# Reshaping a minibinder for an Aha1-like domain

The target surface covered by this binder was a patchwork of loops beside a helical stretch. The loops presented tryptophan, phenylalanine and prolines among small polar residues, while the helical part carried several charged side chains. The target was an Activator of Hsp90 ATPase homologue 1/2-like C-terminal domain-containing protein from Alphaproteobacteria.

Target sequence: MTDTNVEGRTLTIVRVFDAPARLLFKAHAEREHIMQWFGPVGWPVTFCEMDFRVGGQWRMAMTGSTGVQNPPFGGTYLAIEPDRLIRWDNGFEIEGAERMVTTITFEELDGRTTVTSTTVFGSQRMYAEHVGAGFEQGTNSGLDQLARHVAAMTA

Starting minibinder, 86 residues: SFYNMSEKEKEDAERFLKVAYEIFKVFKKEGKEGLEKLYEEVKDDDSDDKDIILLKKLLQSVLDMEDIFIQGFLFPYVSPYIDKNN

A model of the two together, with the target as the first chain:
């Protein structure tokens, strides 16, 4: 059955950062940077493999306070425009798990960058379940960490 | 993808999902207080059972999170398990 209502399963998050687009892009594109900010507070990314090119694979896992590591999640880079756009798919490495596709754009004006994260969930049910479970709040928590990380990159 | 895991990694992931599902059920029914009660019941269990060992570790790591993130953290691990059991 084809899911024809893309708008009904799309979440867009917009944040403005006091940093240039090149730096925010670098923080997504390089393993040593993305590991510093991508996980929720208390669950840092401690495993990260990434082949940052169109068609390249990425895979991450996070570790909690007691040393427990979650199952890996990841996917494929679907589009990359340097300093302007990254599109990747994402899902847990579990048979039957639905996948989502996130497009991140970076638009710089006057030394500040608007980062727009647009996620298309695999189904309306996946959308409803993730939004109801705090997906946006979790994403914004990660973006708060990104803001702190890019500030540290310039210090 | 799931298909890139070793057999040991698959076993570890399945155990995580099973235990996360048990934690999620308690959280949905009783909130964070239910998780705290469960932790008190199991924290001194010296079992060599890998499920109990993981339950103690995962539960403590979840309880260390801010309340507003607990459901959002757990749900992605359990949604495929609940609706798509093989």
């Amino acid at each position: 059955m084809t899911d024809t209502n893309v708008e009904g399963r799309t979440l867009t998050i917009v944040r403005v950062f006091d940093a240039p687009a090149r730096l925010l892009f670098k923080a997504h594109a390089e393993r040593e940077h993305i590991m510093q900010w991508f996980g929720p507070v208390g669950w840092p990314v401690t495993f990260c493999e990434m082949d940052f090119r169109v068609g390249g694979q990425w895979r991450m896992a996070m570790t909690g306070s007691t040393g427990v590591q979650n199952p890996p999640f990841g996917g494929t880079y679907l589009a990359i425009e340097p300093d302007r756009l990254i599109r990747w798919d994402n899902g847990f490495e579990i048979e039957g798990a639905e996948r989502m596709v996130t497009t991140i754009t970076f638009e710089e004006l006057d030394g500040r960058t608007t980062v727009t994260s647009t996620t298309v969930f695999g189904s309306q049910r996946m959308y409803a379940e993730h939004v109801g479970a705090g997906f946006e709040q979790g994403t914004n928590s990660g973006l708060d960490q990104l803001a702190r990380h890019v500030a540290a990159m310039t210090a | 993808s799931f298909y890139n895991m070793s057999e040991k990694e698959k076993e570890d992931a399945e155990r995580f999902l099973k235990v996360a599902y048990e934690i999620f059920k308690v959280f949905k029914k009783e909130g964070k207080e239910g998780l705290e009660k469960l932790y008190e019941e199991v924290k001194d269990d010296d079992s060599d059972d890998k499920d109990i060992i993981l339950l103690k570790k995962l539960l403590q790591s979840v309880l260390d999170m801010e309340d507003i993130f607990i459901q959002g953290f757990l749900f992605p691990y359990v949604s495929p398990y609940i609706d798509k059991n093989n």

A script chose the substitutions, making each variant from the best design so far, called the template. All structures and effects on binding came from computation rather than experiment.

## L58A

This variant was predicted to bind worse. Leu58, in the binder's third helix, had rested against target Trp43. Alanine lost that contact and only grazed target Thr66 and Val68, suggesting that it was too short to cover the tryptophan ring.

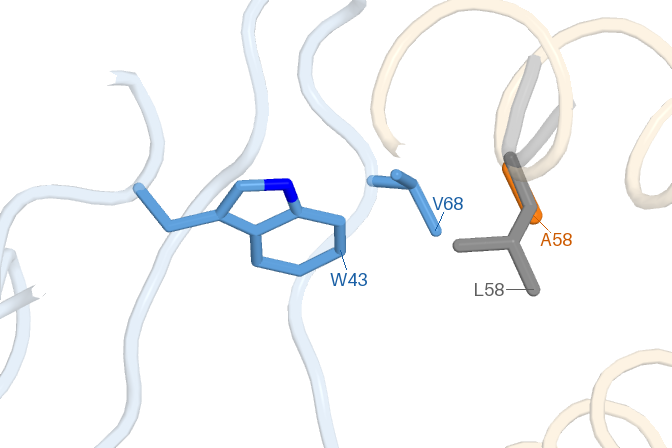
L58A, with the old side chain in gray, the new one in orange, and target Trp43 and Val68 in blue. These views use one predicted model apiece and draw its polar contacts as dashes; the text counts only contacts that most of the models share.

## G72Y

Predicted affinity was about the same, so the template stayed. In the binder's fourth helix, tyrosine kept glycine's backbone hydrogen bond to target Ala133 and added contacts with Gly134, Phe135 and Gly138. There was apparently room for a ring, but little reward.

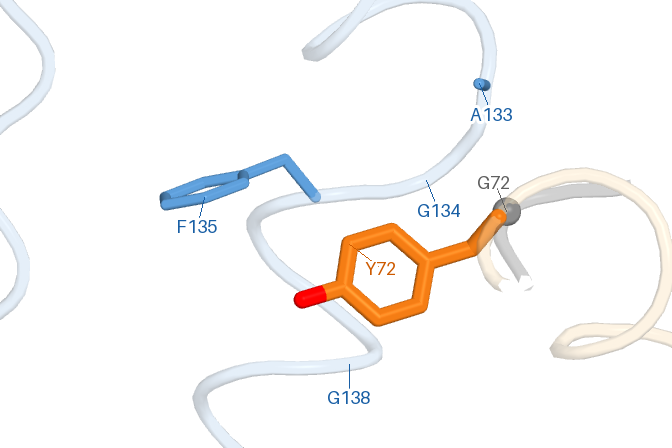
G72Y beside target Ala133, Gly134, Phe135 and Gly138.

## F16L/G72Q/N86D

This combination underperformed badly in silico, and could not be placed reliably on the target. In the template's first helix, Phe16 had lain along target residues Val68 to Pro71. Binder Gly72 had bonded to target Ala133, while the terminal Asn86 had no stable partner. Losing the ring was a plausible cause, but the substitutions were not separated.

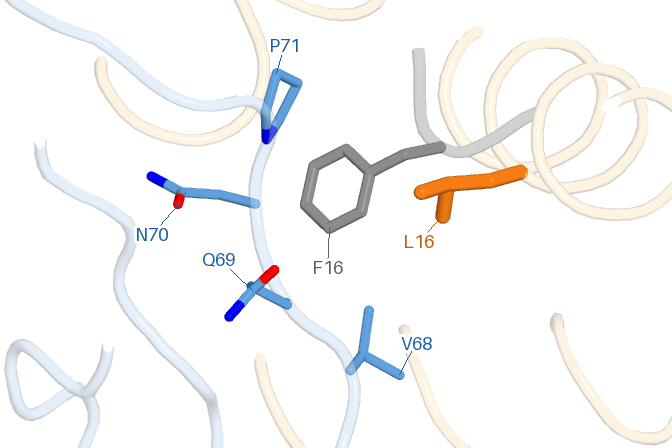
F16L with target Val68, Gln69, Asn70 and Pro71.

## L58M

Methionine was predicted to impair binding. Like alanine, it lost target Trp43, and it merely brushed Val68. Both replacements also cost binder Ser61 a hydrogen bond to target Ser65. Leucine's branched shape therefore seemed to matter beyond its hydrophobicity.

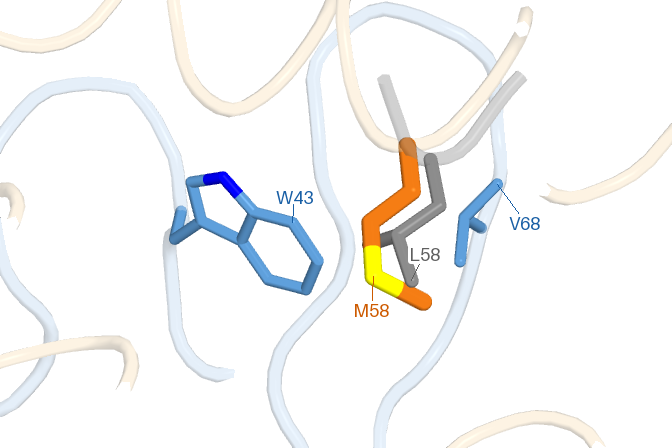
L58M with target Trp43 and Val68.

## S1K/F75Y/D83N

These substitutions left predicted affinity essentially unchanged and were not kept. In the fourth helix, Phe75 had touched target Glu129 and His130; tyrosine instead met Arg125, Met126 and Glu129 and hydrogen-bonded to Glu98. Binder Asn83 traded aspartate's salt bridge with target Arg125 for a hydrogen bond to the Gly96 backbone, and binder Lys1 scarcely reached the target. Gains and losses may have cancelled.

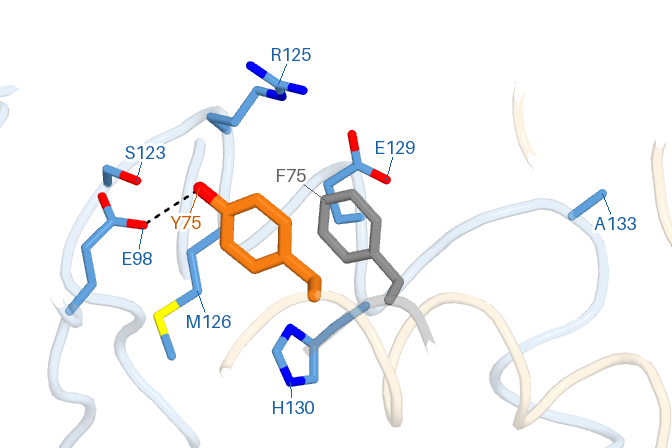
F75Y among target Glu98, Arg125, Met126, Glu129 and His130.

## S61R

The variant was expected to be a much weaker binder, and no dependable arrangement of the complex emerged. Ser61, in the third helix, had nestled against target Trp43 and Gly64 while hydrogen-bonding to Ser65 and Thr66. Long, positively charged arginine probably could not fit that niche.

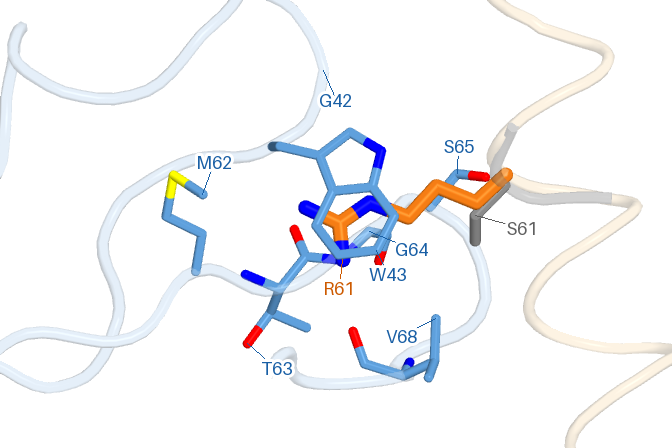
S61R laid onto the template's pose, near target Trp43, Gly64 and Ser65.

## Q60N

Predicted affinity was lower with this substitution. Glutamine and the shorter asparagine both touched target Thr66 from the third helix, so the contacts did not explain the loss.

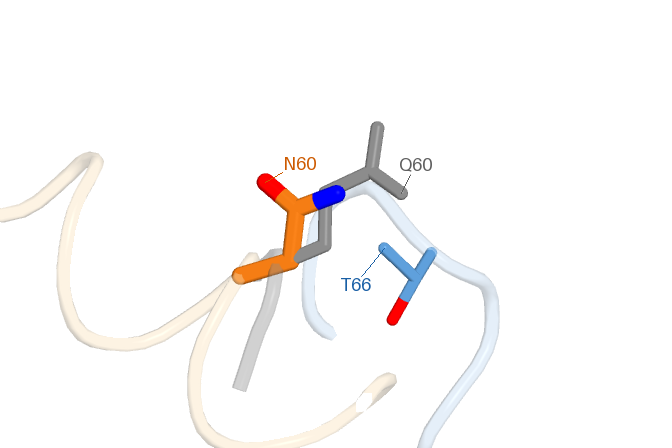
Q60N next to target Thr66.

## F69L

F69L was predicted to improve binding, and the variant became the template. Leucine, in the fourth helix, retained phenylalanine's contacts with target Gln137 and Ser141. Elsewhere, binder Asp64 and Ile68 settled against target Ser65 and Gln137, respectively, and binder Gln71 hydrogen-bonded to the backbone of target Gly132. The smaller side chain may have let the binder sit closer.

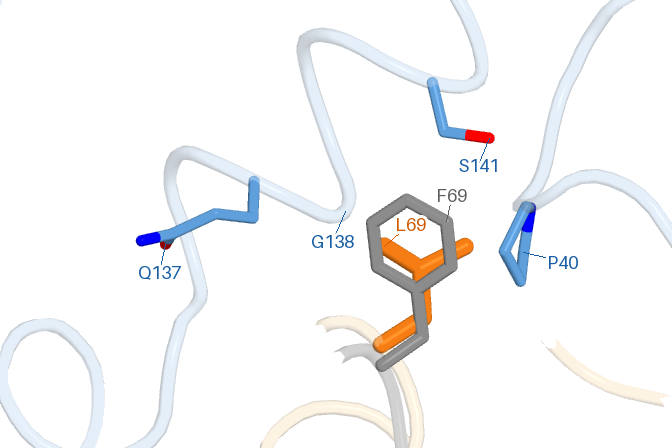
F69L with target Pro40, Gln137, Gly138 and Ser141.

## S61E/M65S/P80M

This variant was predicted to bind far worse. Binder Glu61 still hydrogen-bonded to the target loop, but its neighbours Lys57 and Asp64 lost their bonds to it. Replacing the binder's loop residue Met65 with serine removed contacts with target Pro40 and Trp43. In the fourth helix, Met80 reached target Phe92, where proline had only skimmed Ile94 and Glu95. Crowding at position 61 or lost hydrophobic cover could have been responsible.

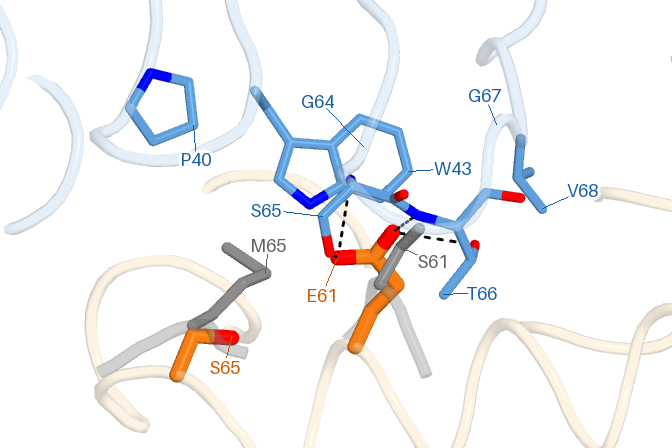
S61E and M65S with target Pro40, Trp43 and the Gly64 to Val68 loop.

## L17F/G72S/F75V

The trio outperformed the template in silico and was carried forward. In the first helix, Leu17 had touched only target Ile94, whereas phenylalanine also reached Pro71 and Phe92. Binder Ser72 preserved the backbone bond to target Ala133 and added contact with Gly134, and Val75 kept phenylalanine's target partners, Glu129, His130 and Ala133. Binder Ser79 also gained a hydrogen bond to target Glu129. Broader hydrophobic contact at position 17 was an appealing explanation, though no variant isolated it.

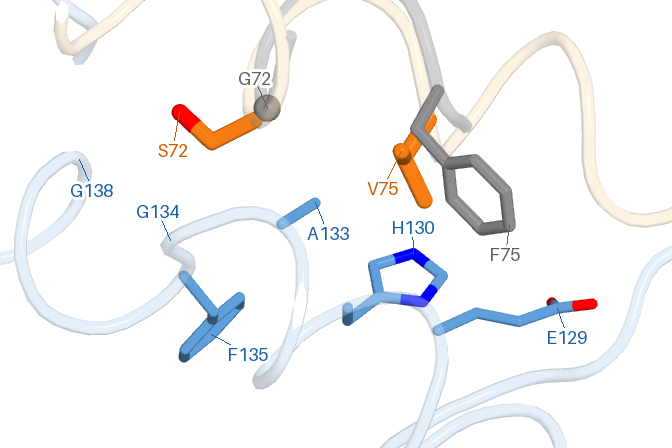
F75V and G72S with target Glu129, His130, Ala133 and Gly134.

## A13Y/Q60L/S61Q

Together these were predicted to impair binding. Tyr13, in the first helix, added target Pro72 to alanine's contact with Pro71, and binder Leu60 stayed against target Thr66. Binder Gln61 spread its hydrogen bonds to the backbone of target Gly67 and Val68 but gave up those to Ser65. That shifted network may have outweighed the added contacts, although the other substitutions could also have hurt.

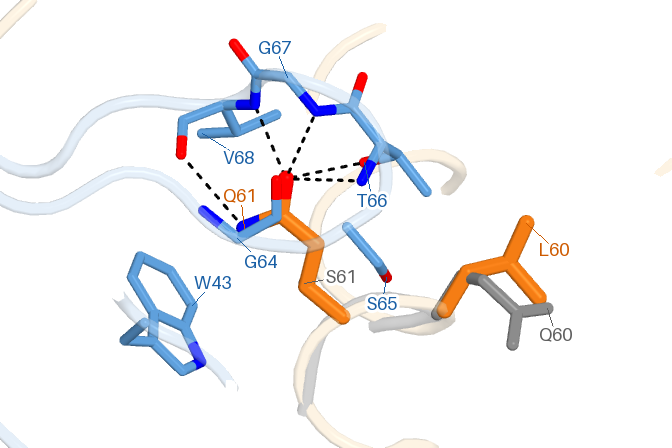
S61Q and Q60L with target Trp43 and the Gly64 to Val68 loop.

## F16S

A weaker binder was expected from this substitution. Of the target stretch from Val68 to Pro71 that phenylalanine had covered, serine touched only Pro71. Binder Tyr77 also lost its hydrogen bond to target Asn70. A broad ring seemed better suited to lying along this loop.

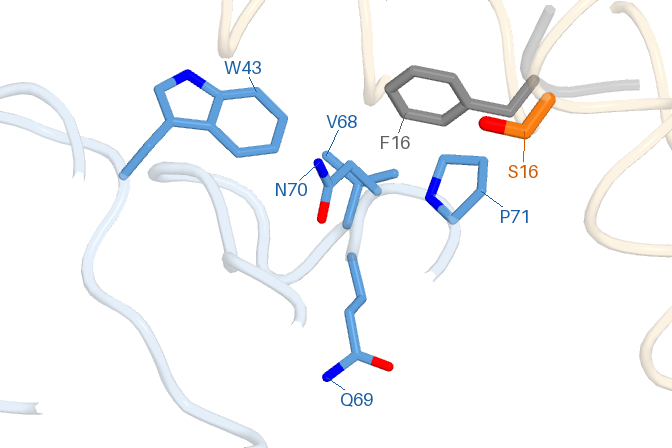
F16S with target Trp43 and Val68 to Pro71.

## F2N

The variant performed much like the template in silico and was set aside. Phe2, in the binder's opening loop, had only grazed target Glu93, and asparagine found no lasting partner. There was probably little to lose.

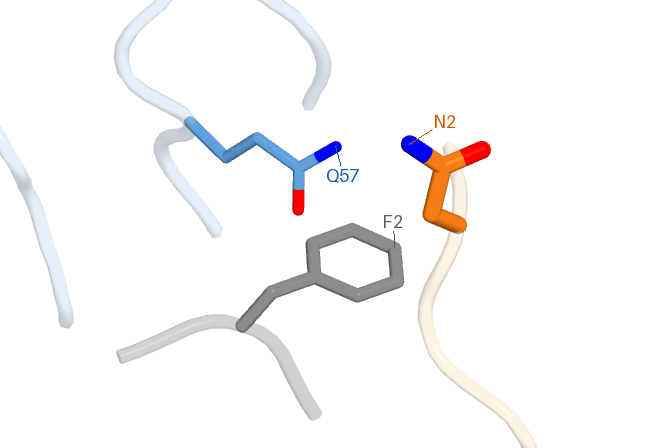
F2N near target Gln57, with the old binder laid onto the new pose.

## M5L

Predicted binding hardly moved, and the template stood. In the same binder loop, leucine kept methionine's contact with target Pro72 but not the one with Glu93, which thus appeared dispensable.

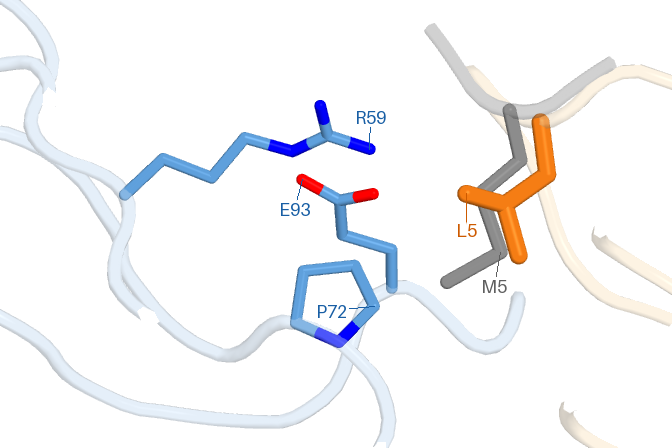
M5L with target Arg59, Pro72 and Glu93.

## S61D/Y77F/S79D

This variant was predicted to bind about equally well and was not adopted. Binder Asp61 maintained serine's hydrogen bonds to target Ser65 and Thr66. In the fourth helix, Phe77 still lay against target Asn70 and Phe92 but lacked tyrosine's bond to Asn70. Binder Asp79 exchanged a hydrogen bond with target Glu129 for a salt bridge with Arg125, perhaps offset by repulsion from target Glu98.

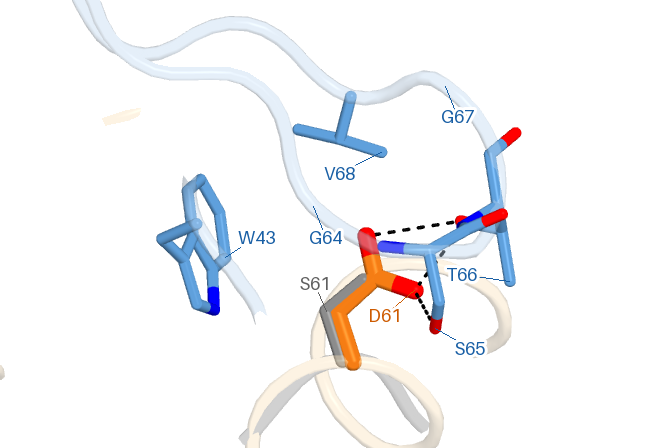
S61D in the triple variant, with target Trp43 and the Gly64 to Val68 loop.

## S61D

Alone, S61D also left predicted affinity about level, and the template kept serine. Aspartate preserved the contacts with target Trp43 and Gly64 and the bonds to Ser65 and Thr66. Since every variant with arginine, glutamate or glutamine here had fared worse, length looked like a greater obstacle than negative charge.

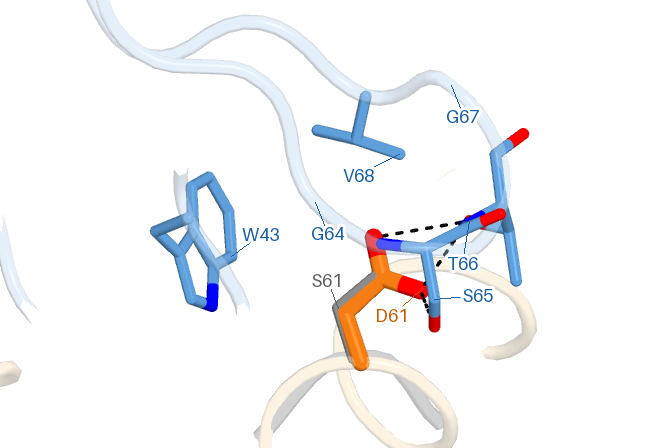
S61D alone, with target Trp43, Gly64, Ser65 and Thr66.

## The resulting design

The best design overall carried L17F/F69L/G72S/F75V. It was predicted to bind far better than the starting design, with a confidently modelled interface.

Final sequence: SFYNMSEKEKEDAERFFKVAYEIFKVFKKEGKEGLEKLYEEVKDDDSDDKDIILLKKLLQSVLDMEDILIQSFLVPYVSPYIDKNN

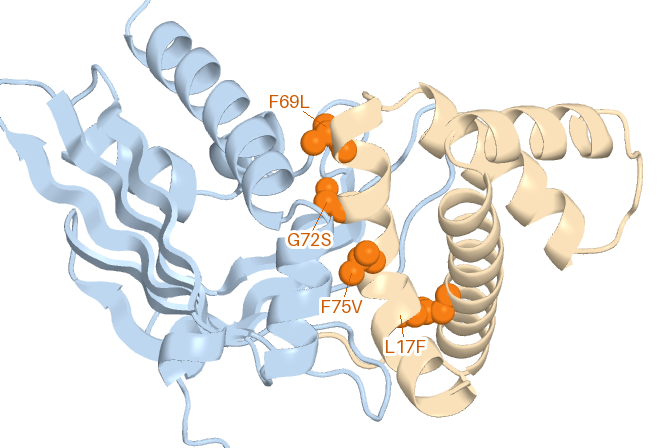
The final complex, with the target in pale blue, the binder in pale orange and the substituted side chains as orange spheres.

## What this target wants from a binder

Around target Trp43, the predictions favored leucine at binder position 58 and a short hydrogen-bonding residue, serine or aspartate, at 61 to engage target Ser65 and Thr66. They also favored phenylalanine at 16, along the target's Val68 to Pro71 loop, and leucine over phenylalanine at 69. Glutamine was preferred to asparagine at 60, for unclear reasons.

Support for binder Phe17, Met65, Ser72 and Val75 came only from combined substitutions, with the contacts suggesting hydrophobic roles at 17 and 65. Positions 2 and 5 tolerated the changes tried, and glycine, serine and tyrosine at 72 all kept the backbone bond to target Ala133.

The predictions argued against long side chains at binder position 61, removing the ring at 16, and giving up hydrophobic contact with target Trp43. Extra contacts alone did not ensure higher predicted affinity.